Nanobody substitutions against a Flavobacteriales monooxygenase

The target is the antibiotic biosynthesis monooxygenase from Flavobacteriales, possibly one domain of it.

Target sequence: MIVRIVKLMISKEKTNDFCLFFNTKKKQIEEFKGCVKVELLQDTKEPNLYFTYSHWEDEESLDNYRNSVFFKNVWNNTKLYFCGKPEAWSLNKTTSE

Starting nanobody, numbered sequentially along the chain: QVQLVESGGGLVQAGGSLRLSCTASGRTDDIDEMAWFRQAPGKERDRVSAIMTMQGVTWYHDSVKGRFTISRDNAKNTVYLQMNSLKPEDTAVYYCAALPDLLPENNDDMDYWGQGTQVTVSS

The predicted pose of the binder on its target:
């Protein structure tokens, strides 16, 4: 089980549109092979700061998604909302499930 | 696949101004970010300023904030660095750099580099 966290800095003027855009893609992302769930989270203090929080069955499933034409199209649209550079982490849980 | 050519460097007195230009050629329709770096003799190459090409978002190192301005002419695939109130410590080779596809994994990396242009600020 891989936890993928992506930090997104979203333009103040575009945060509502970004959330709507993400909502149009959430189900399609979750239907990708090996995707368990994906959520969009906002920082409690910084309104421009968002995170995608996703669970993947394994690293191969995440890599297949990230190399897909679907991901490329989603990412190319997501970049249009940026006010800063993204960061990301692919994480293992420290406890067995 | 992308070539970068810098111009506009030279010798200037402290307090003076220079404008650097960087023109991109080749496969330029995919460039997400362009940046200026500088390297003084015996020092590491430092990021000076950057611009996200589609969004127009800019970033400046603290040492140049308020003195330098980055801009881009998308029609000409050219970025500019307007350098005002120049100090001797700004003396360096200035490099243009480009990143075609901004990803979380490469946000500090640049894929293409120009040859550099010398800026010398005399006291």
């Amino acid at each position: 089980m891989i936890v993928r966290i992506v930090k997104l800095m979203i333009s103040k003027e575009k945060t509502n549109d970004f959330c709507l855009f993400f909502n149009t893609k959430k189900k399609q992302i979750e239907e990708f092979k090996g995707c368990v769930k994906v959520e969009l989270l906002q920082d409690t203090k910084e309104p421009n700061l968002y995170f995608t929080y996703s669970h993947w069955e394994d690293e191969e499933s995440l890599d297949n998604y990230r190399n897909s034409v679907f991901f490329k199209n989603v990412w190319n649209n997501t970049k249009l909302y940026f006010c800063g550079k993204p960061e990301a982490w692919s994480l293992n849980k420290t406890t067995s499930e | 696949q992308v070539q970068l050519v810098e111009s506009g460097g030279g010798l200037v007195q402290a307090g003076g101004s220079l404008r650097l230009s960087c023109t991109a050629s080749g496969r330029t329709d995919d460039i997400d970010e362009m940046a200026w770096f500088r390297q003084a003799p015996g020092k590491e190459r430092d990021r000076v300023s950057a611009i996200m090409t589609m969004q127009g978002v800019t970033w400046y190192h603290d040492s140049v904030k308020g003195r330098f301005t980055i801009s881009r002419d998308n029609a000409k695939n050219t970025v500019y660095l307007q350098m005002n109130s120049l100090k001797p410590e700004d003396t360096a080779v200035y490099y243009c750099a480009a990143l075609p596809d901004l990803l979380p994994e490469n946000n500090d990396d640049m894929d293409y580099w120009g040859q550099g242009t010398q800026v010398t600020v005399s006291s």

Everything said here about binding comes from computed structures, and nothing has been measured.

The first design puts arginine in place of the nanobody's Asp32, a CDR1 residue that rests against the target's Lys79 and forms a salt bridge with it. By the model, it is far less likely to bind than the starting design. No reliable binding mode emerges, probably because an attractive charge pair has become a repulsive one.

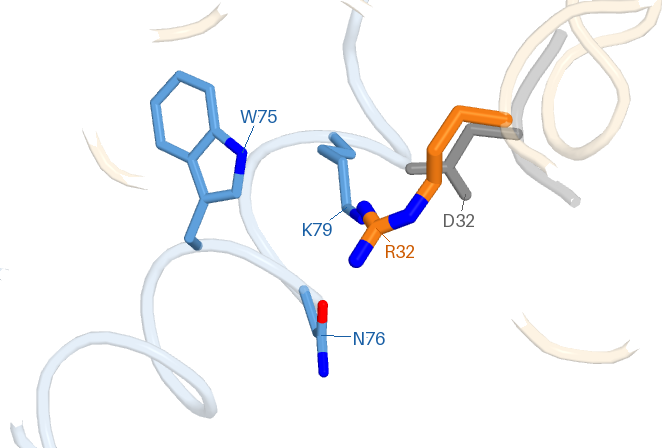
Arginine in place of Asp32, overlaid on the earlier pose near the target's Trp75, Asn76 and Lys79, with the old side chain gray, the new one orange and target residues blue. Here and below, any dashes link polar atoms that lie close in one sampled model; the text follows the consensus of the predictions, so the two can differ.

Next comes aspartate in place of Glu105 in CDR3, where the glutamate forms salt bridges with the target's Arg4 and Arg66. This ranks worse than the start. The salt bridges survive and the binder's Pro104 picks up the target's Val6, but the binder's Leu102 and Asn107 no longer lie against the target's Lys85. The shorter acid may have to tug the loop out of position to reach the arginines.

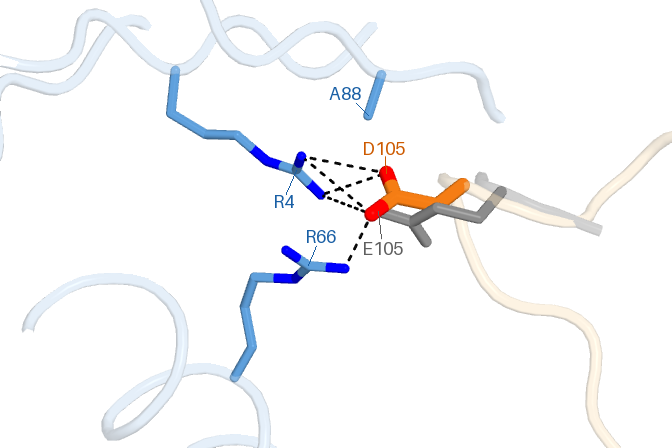
Aspartate in place of Glu105, with the target's Arg4, Arg66 and Ala88.

Another CDR3 acid, Asp101, pairs with the target's Lys79. With glycine in place of Asp101, predicted affinity decreases sharply from that of the starting design. The model cannot place the nanobody with any certainty. Glycine removes the charge and loosens the backbone, and either could be responsible.

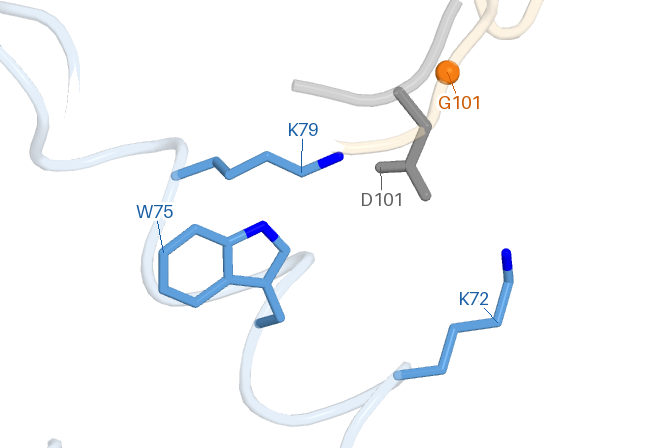
Glycine in place of Asp101, overlaid on the earlier pose near the target's Lys72, Trp75 and Lys79.

Back in CDR1, threonine in place of Asp32 gives the target's Lys79 a small neutral neighbor instead of its salt-bridge partner. The design ranks far below the start, and there is no dependable complex to inspect. Threonine carries no positive charge, so repulsion cannot account for both results at this position. Loss of the acid is the likelier common cause.

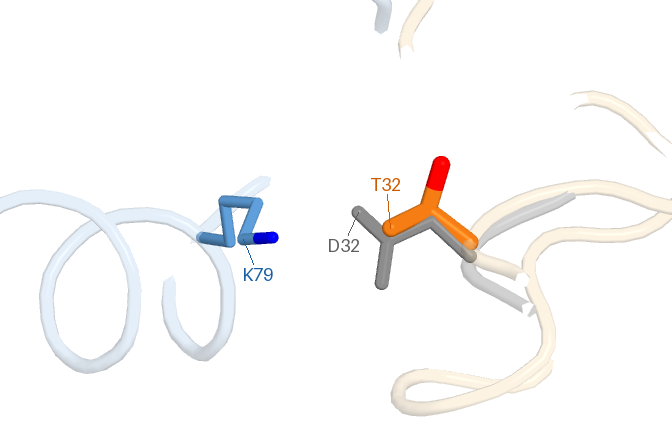
Threonine in place of Asp32, overlaid on the earlier pose beside the target's Lys79.

The next design combines tryptophan in place of Leu102 with phenylalanine in place of Asn107, both in CDR3. The leucine sits against the target's Lys85 and Pro86, and its backbone hydrogen-bonds to the target's Trp75. The asparagine lies along the target's Lys85, hydrogen-bonding to it through its own backbone, and also bonds to the backbone of Pro86. The model finds this design much less likely to bind than the start and gives it no clear placement. The rings may crowd this stretch of the target, though their effects cannot be separated.

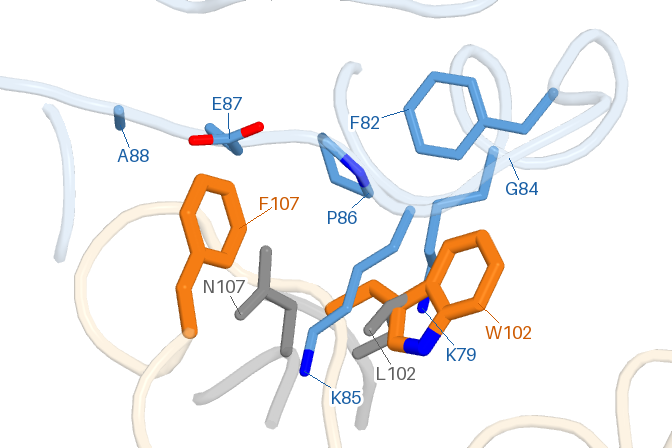
Tryptophan in place of Leu102 and phenylalanine in place of Asn107, with the target's Lys79, Phe82 and Gly84 through Ala88.

Tyrosine in place of Met52 is then paired with serine in place of Pro104. The methionine, in CDR2, contacts the target's loop residues Phe82 and Gly84, while the CDR3 proline nestles against the target's Trp75, Pro86, Glu87 and Ala88. Relative to the start, predicted affinity decreases greatly, and the binding geometry is uncertain. Serine gives up proline's rigidity and nonpolar surface, and tyrosine may fit poorly where a flexible methionine sat. Either might be enough.

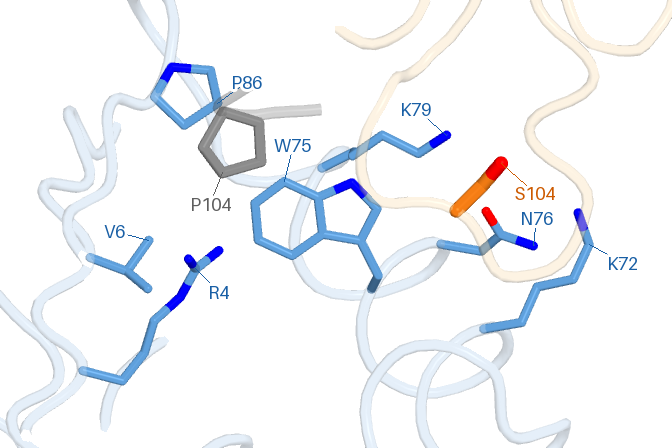
Serine in place of Pro104, overlaid on the earlier pose near the target's Arg4, Val6, Lys72, Trp75, Asn76, Lys79 and Pro86.

In CDR2, Met54 only grazes the target's Leu80. A design with tyrosine in place of Met54 ranks worse than the start. The ring does make fuller contact with that leucine, so the contacts do not explain the decline.

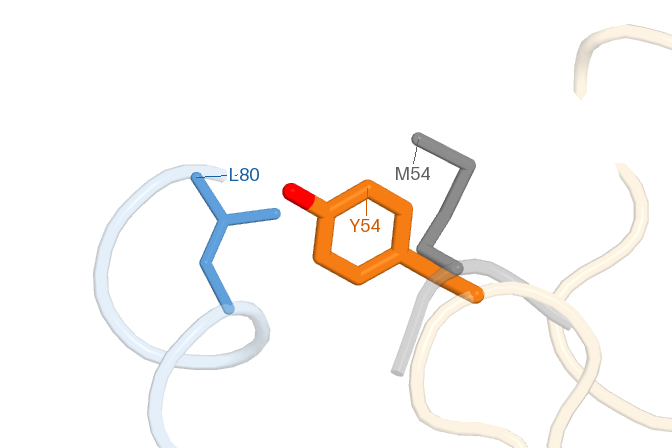
Tyrosine in place of Met54, beside the target's Leu80.

Arginine in place of Leu102 comes together with glycine in place of Asp108. The leucine is the one lying on the target's Lys85 and Pro86, and the aspartate, also in CDR3, just brushes the same lysine. By the model, binding is far less likely than for the start, with no convincing complex. Adding a positive charge and removing a negative one beside a lysine is plausibly unfavorable, but neither substitution is tested alone.

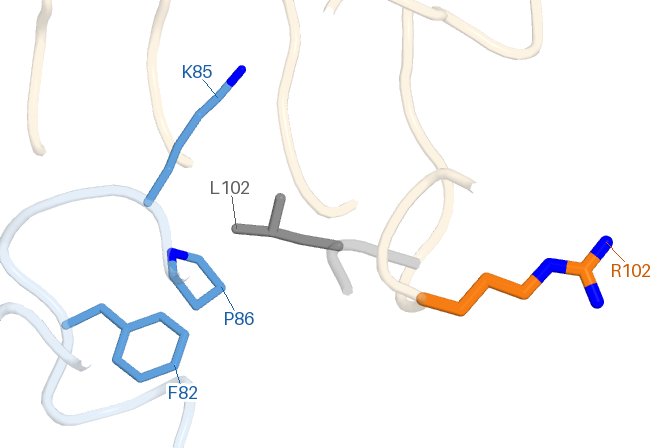
Arginine in place of Leu102, overlaid on the earlier pose near the target's Phe82, Lys85 and Pro86.

The following design has lysine in place of Leu103 and leucine in place of Pro104. Both original CDR3 residues lean on the target's Trp75, and the proline also reaches the target's Pro86, Glu87 and Ala88. It ranks much worse than the start, and the model settles on no arrangement. The lysine brings positive charge toward an already basic surface, and losing the proline may reshape the loop. The blame could lie with either or both.

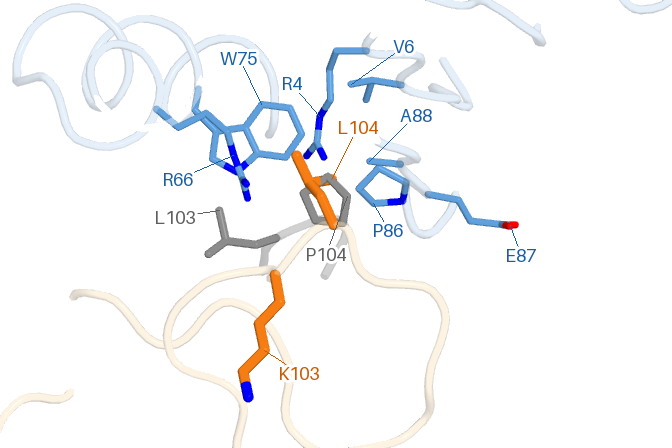
Lysine in place of Leu103 and leucine in place of Pro104, with the target's Arg4, Val6, Arg66, Trp75, Pro86, Glu87 and Ala88.

Next, tryptophan in place of Val57 accompanies valine in place of Leu103. Val57, in CDR2, touches the target's Cys83, and Leu103 covers part of the target's Trp75. Predicted affinity decreases steeply against the start. The tryptophan contacts the target's Cys83 and Gly84 and hydrogen-bonds to the Cys83 backbone, while the new valine hardly reaches the target's Trp75 and Pro86. The binder's Met52 loses the target's Phe82 and Gly84, and its Leu102 gains Phe82. The binder's Pro104 leaves the target's Pro86 for contact with Phe71 and a backbone hydrogen bond to Arg4. The new contacts apparently fail to repay the disrupted ones, though neither substitution can be singled out.

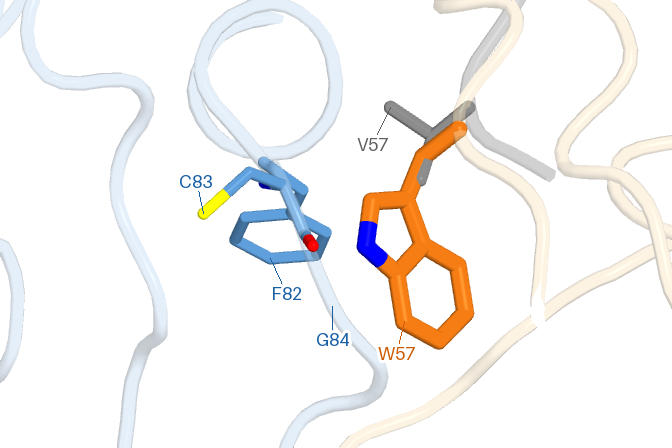
Tryptophan in place of Val57, with the target's Phe82, Cys83 and Gly84.

Arginine in place of Pro104 is tried alone, at the spot bordered by the target's Trp75, Pro86, Glu87 and Ala88. The model rates it far less likely to bind than the start and offers no trustworthy structure. Taken with the serine and leucine designs, this suggests that the compact ring, or the backbone shape it enforces, is hard to replace.

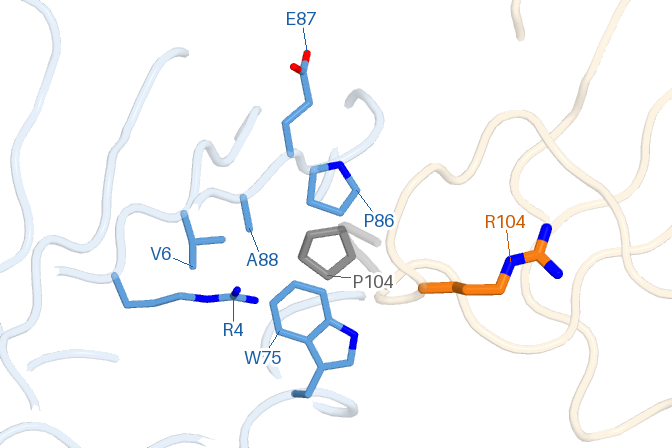
Arginine in place of Pro104, overlaid on the earlier pose near the target's Arg4, Val6, Trp75, Pro86, Glu87 and Ala88.

Another design combines isoleucine in place of Val57, which touches the target's Cys83, with arginine in place of Asn107, which hydrogen-bonds to the target's Lys85 and Pro86. It ranks better than the start and becomes the best design so far, so both substitutions carry forward. Isoleucine keeps the cysteine contact. Arginine preserves the asparagine's interactions and extends to the target's Glu87, lying against it and forming a salt bridge. That reach is a plausible source of the gain, but this design alone cannot assign the credit.

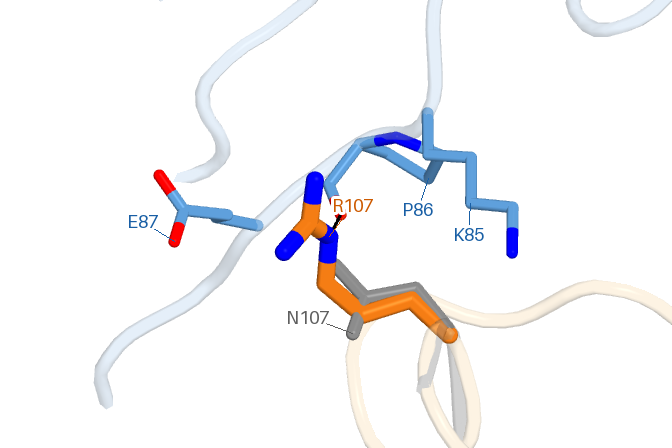
Arginine in place of Asn107, with the target's Lys85, Pro86 and Glu87.

On that background comes methionine in place of Leu102, whose side chain rests on the target's Lys85 and Pro86. Predicted affinity decreases substantially from that of the best design so far. Methionine keeps the backbone hydrogen bond to the target's Trp75 and the Pro86 contact, but trades Lys85 for Lys79 and Phe82. The binder's Arg107 also loses its side-on contact with the target's Lys85, its hydrogen bond to Pro86 and its salt bridge to Glu87. Leucine's branched shape may help seat this whole part of CDR3.

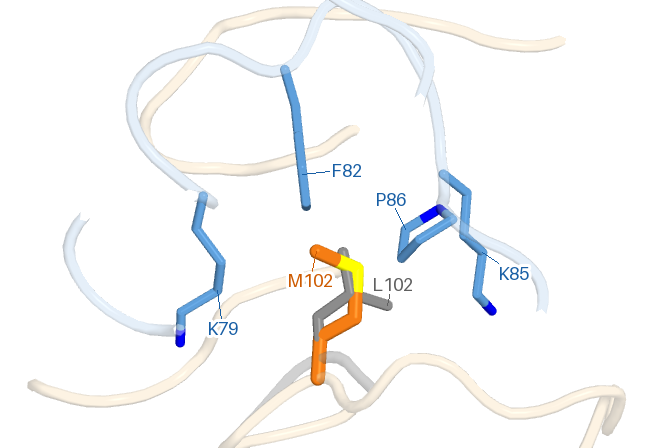
Methionine in place of Leu102, with the target's Lys79, Phe82, Lys85 and Pro86.

Valine in place of Ile57 restores the original residue next to the target's Cys83 while keeping the binder's Arg107. By the model, this is more likely to bind than the isoleucine version, and it becomes the best design so far. Valine touches the same cysteine, so the contacts do not explain the preference. The design does isolate arginine at 107 as the source of the gain over the start. Here the arginine still lies against the target's Glu87 but forms no salt bridge, so its benefit may owe more to reach and fit than to a fixed charge pair.

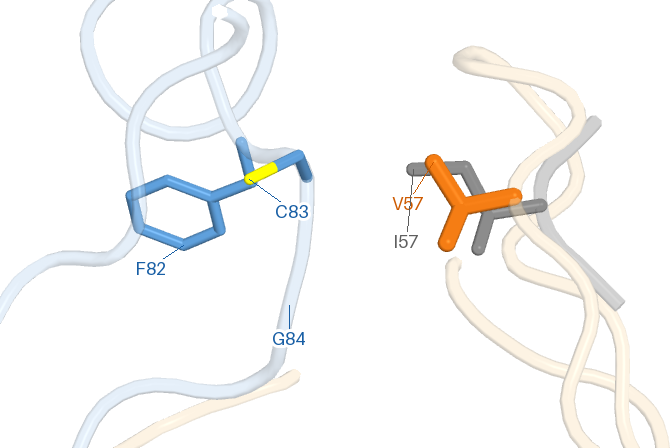
Valine in place of Ile57, with the target's Phe82, Cys83 and Gly84.

Phenylalanine in place of Gln55 is next combined with histidine in place of Arg107. The glutamine, in CDR2, hydrogen-bonds to the backbone of the target's Lys79, and the arginine runs along the target's Lys85, Pro86 and Glu87. This ranks far worse than the best design so far, with no well-defined complex. Phenylalanine's side chain cannot make glutamine's hydrogen bond and histidine lacks arginine's length, so either loss could matter.

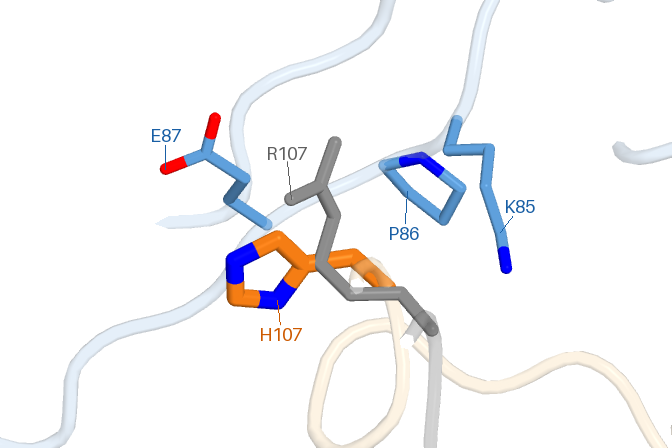
Histidine in place of Arg107, with the target's Lys85, Pro86 and Glu87.

Alanine in place of Leu102 trims the side chain that meets the target's Lys85 and Pro86 down to a methyl group. Compared with the best design so far, predicted affinity decreases markedly, and the model finds no credible way to seat the nanobody. Since methionine also fares badly on its own, the position seems to need leucine's size and shape, beyond simply being nonpolar.

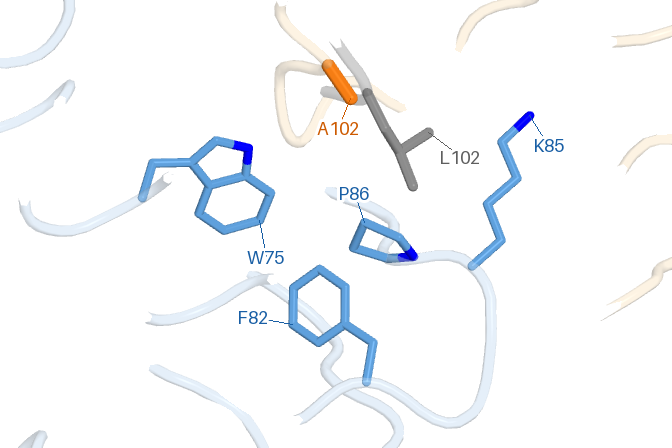
Alanine in place of Leu102, overlaid on the earlier pose near the target's Trp75, Phe82, Lys85 and Pro86.

The best design overall differs from the start only by arginine in place of Asn107. It ranks better than the start, and its interface is predicted with confidence.

Final sequence: QVQLVESGGGLVQAGGSLRLSCTASGRTDDIDEMAWFRQAPGKERDRVSAIMTMQGVTWYHDSVKGRFTISRDNAKNTVYLQMNSLKPEDTAVYYCAALPDLLPENRDDMDYWGQGTQVTVSS

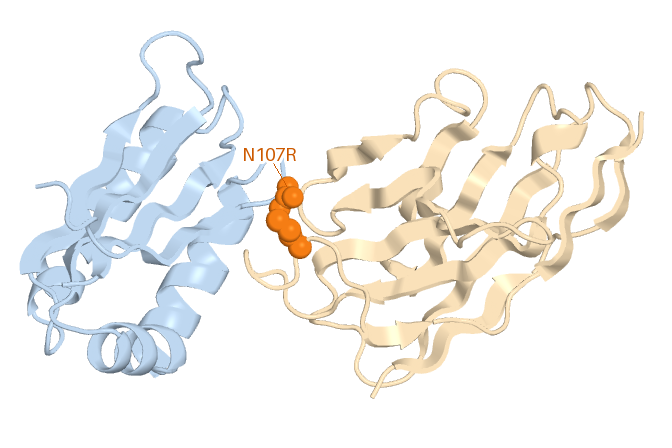
The whole final complex, with the target pale blue, the nanobody pale orange and the side chain that differs from the start shown as orange spheres.

The predictions favor a binder that meets this target's basic residues with acids. The binder's Asp32 and Asp101 both pair with the target's Lys79, and in the final model Asp101 also reaches Lys72. At binder position 105, glutamate is preferred to aspartate for bridging the target's Arg4 and Arg66. The binder's Glu33 pairs with the target's Lys85, though it is never varied.

They also favor a closely fitted, nonpolar Leu102, Leu103 and Pro104 in CDR3, against the target's Trp75 and its Lys85 to Ala88 stretch, with arginine at binder position 107 extending to the target's Glu87. In CDR2, valine at 57 suits the target's Cys83 better than isoleucine does. The evidence for keeping the binder's Met52, Gln55 and Leu103 is weaker, because they change only alongside other residues.

The changes to avoid, going by the predictions, are removing the acids around the target's Lys79, reshaping the binder's Leu102 or Pro104, and adding aromatic bulk just to gain contact. Every design with a new aromatic side chain ranks worse, although only tyrosine at binder position 54 is tested alone.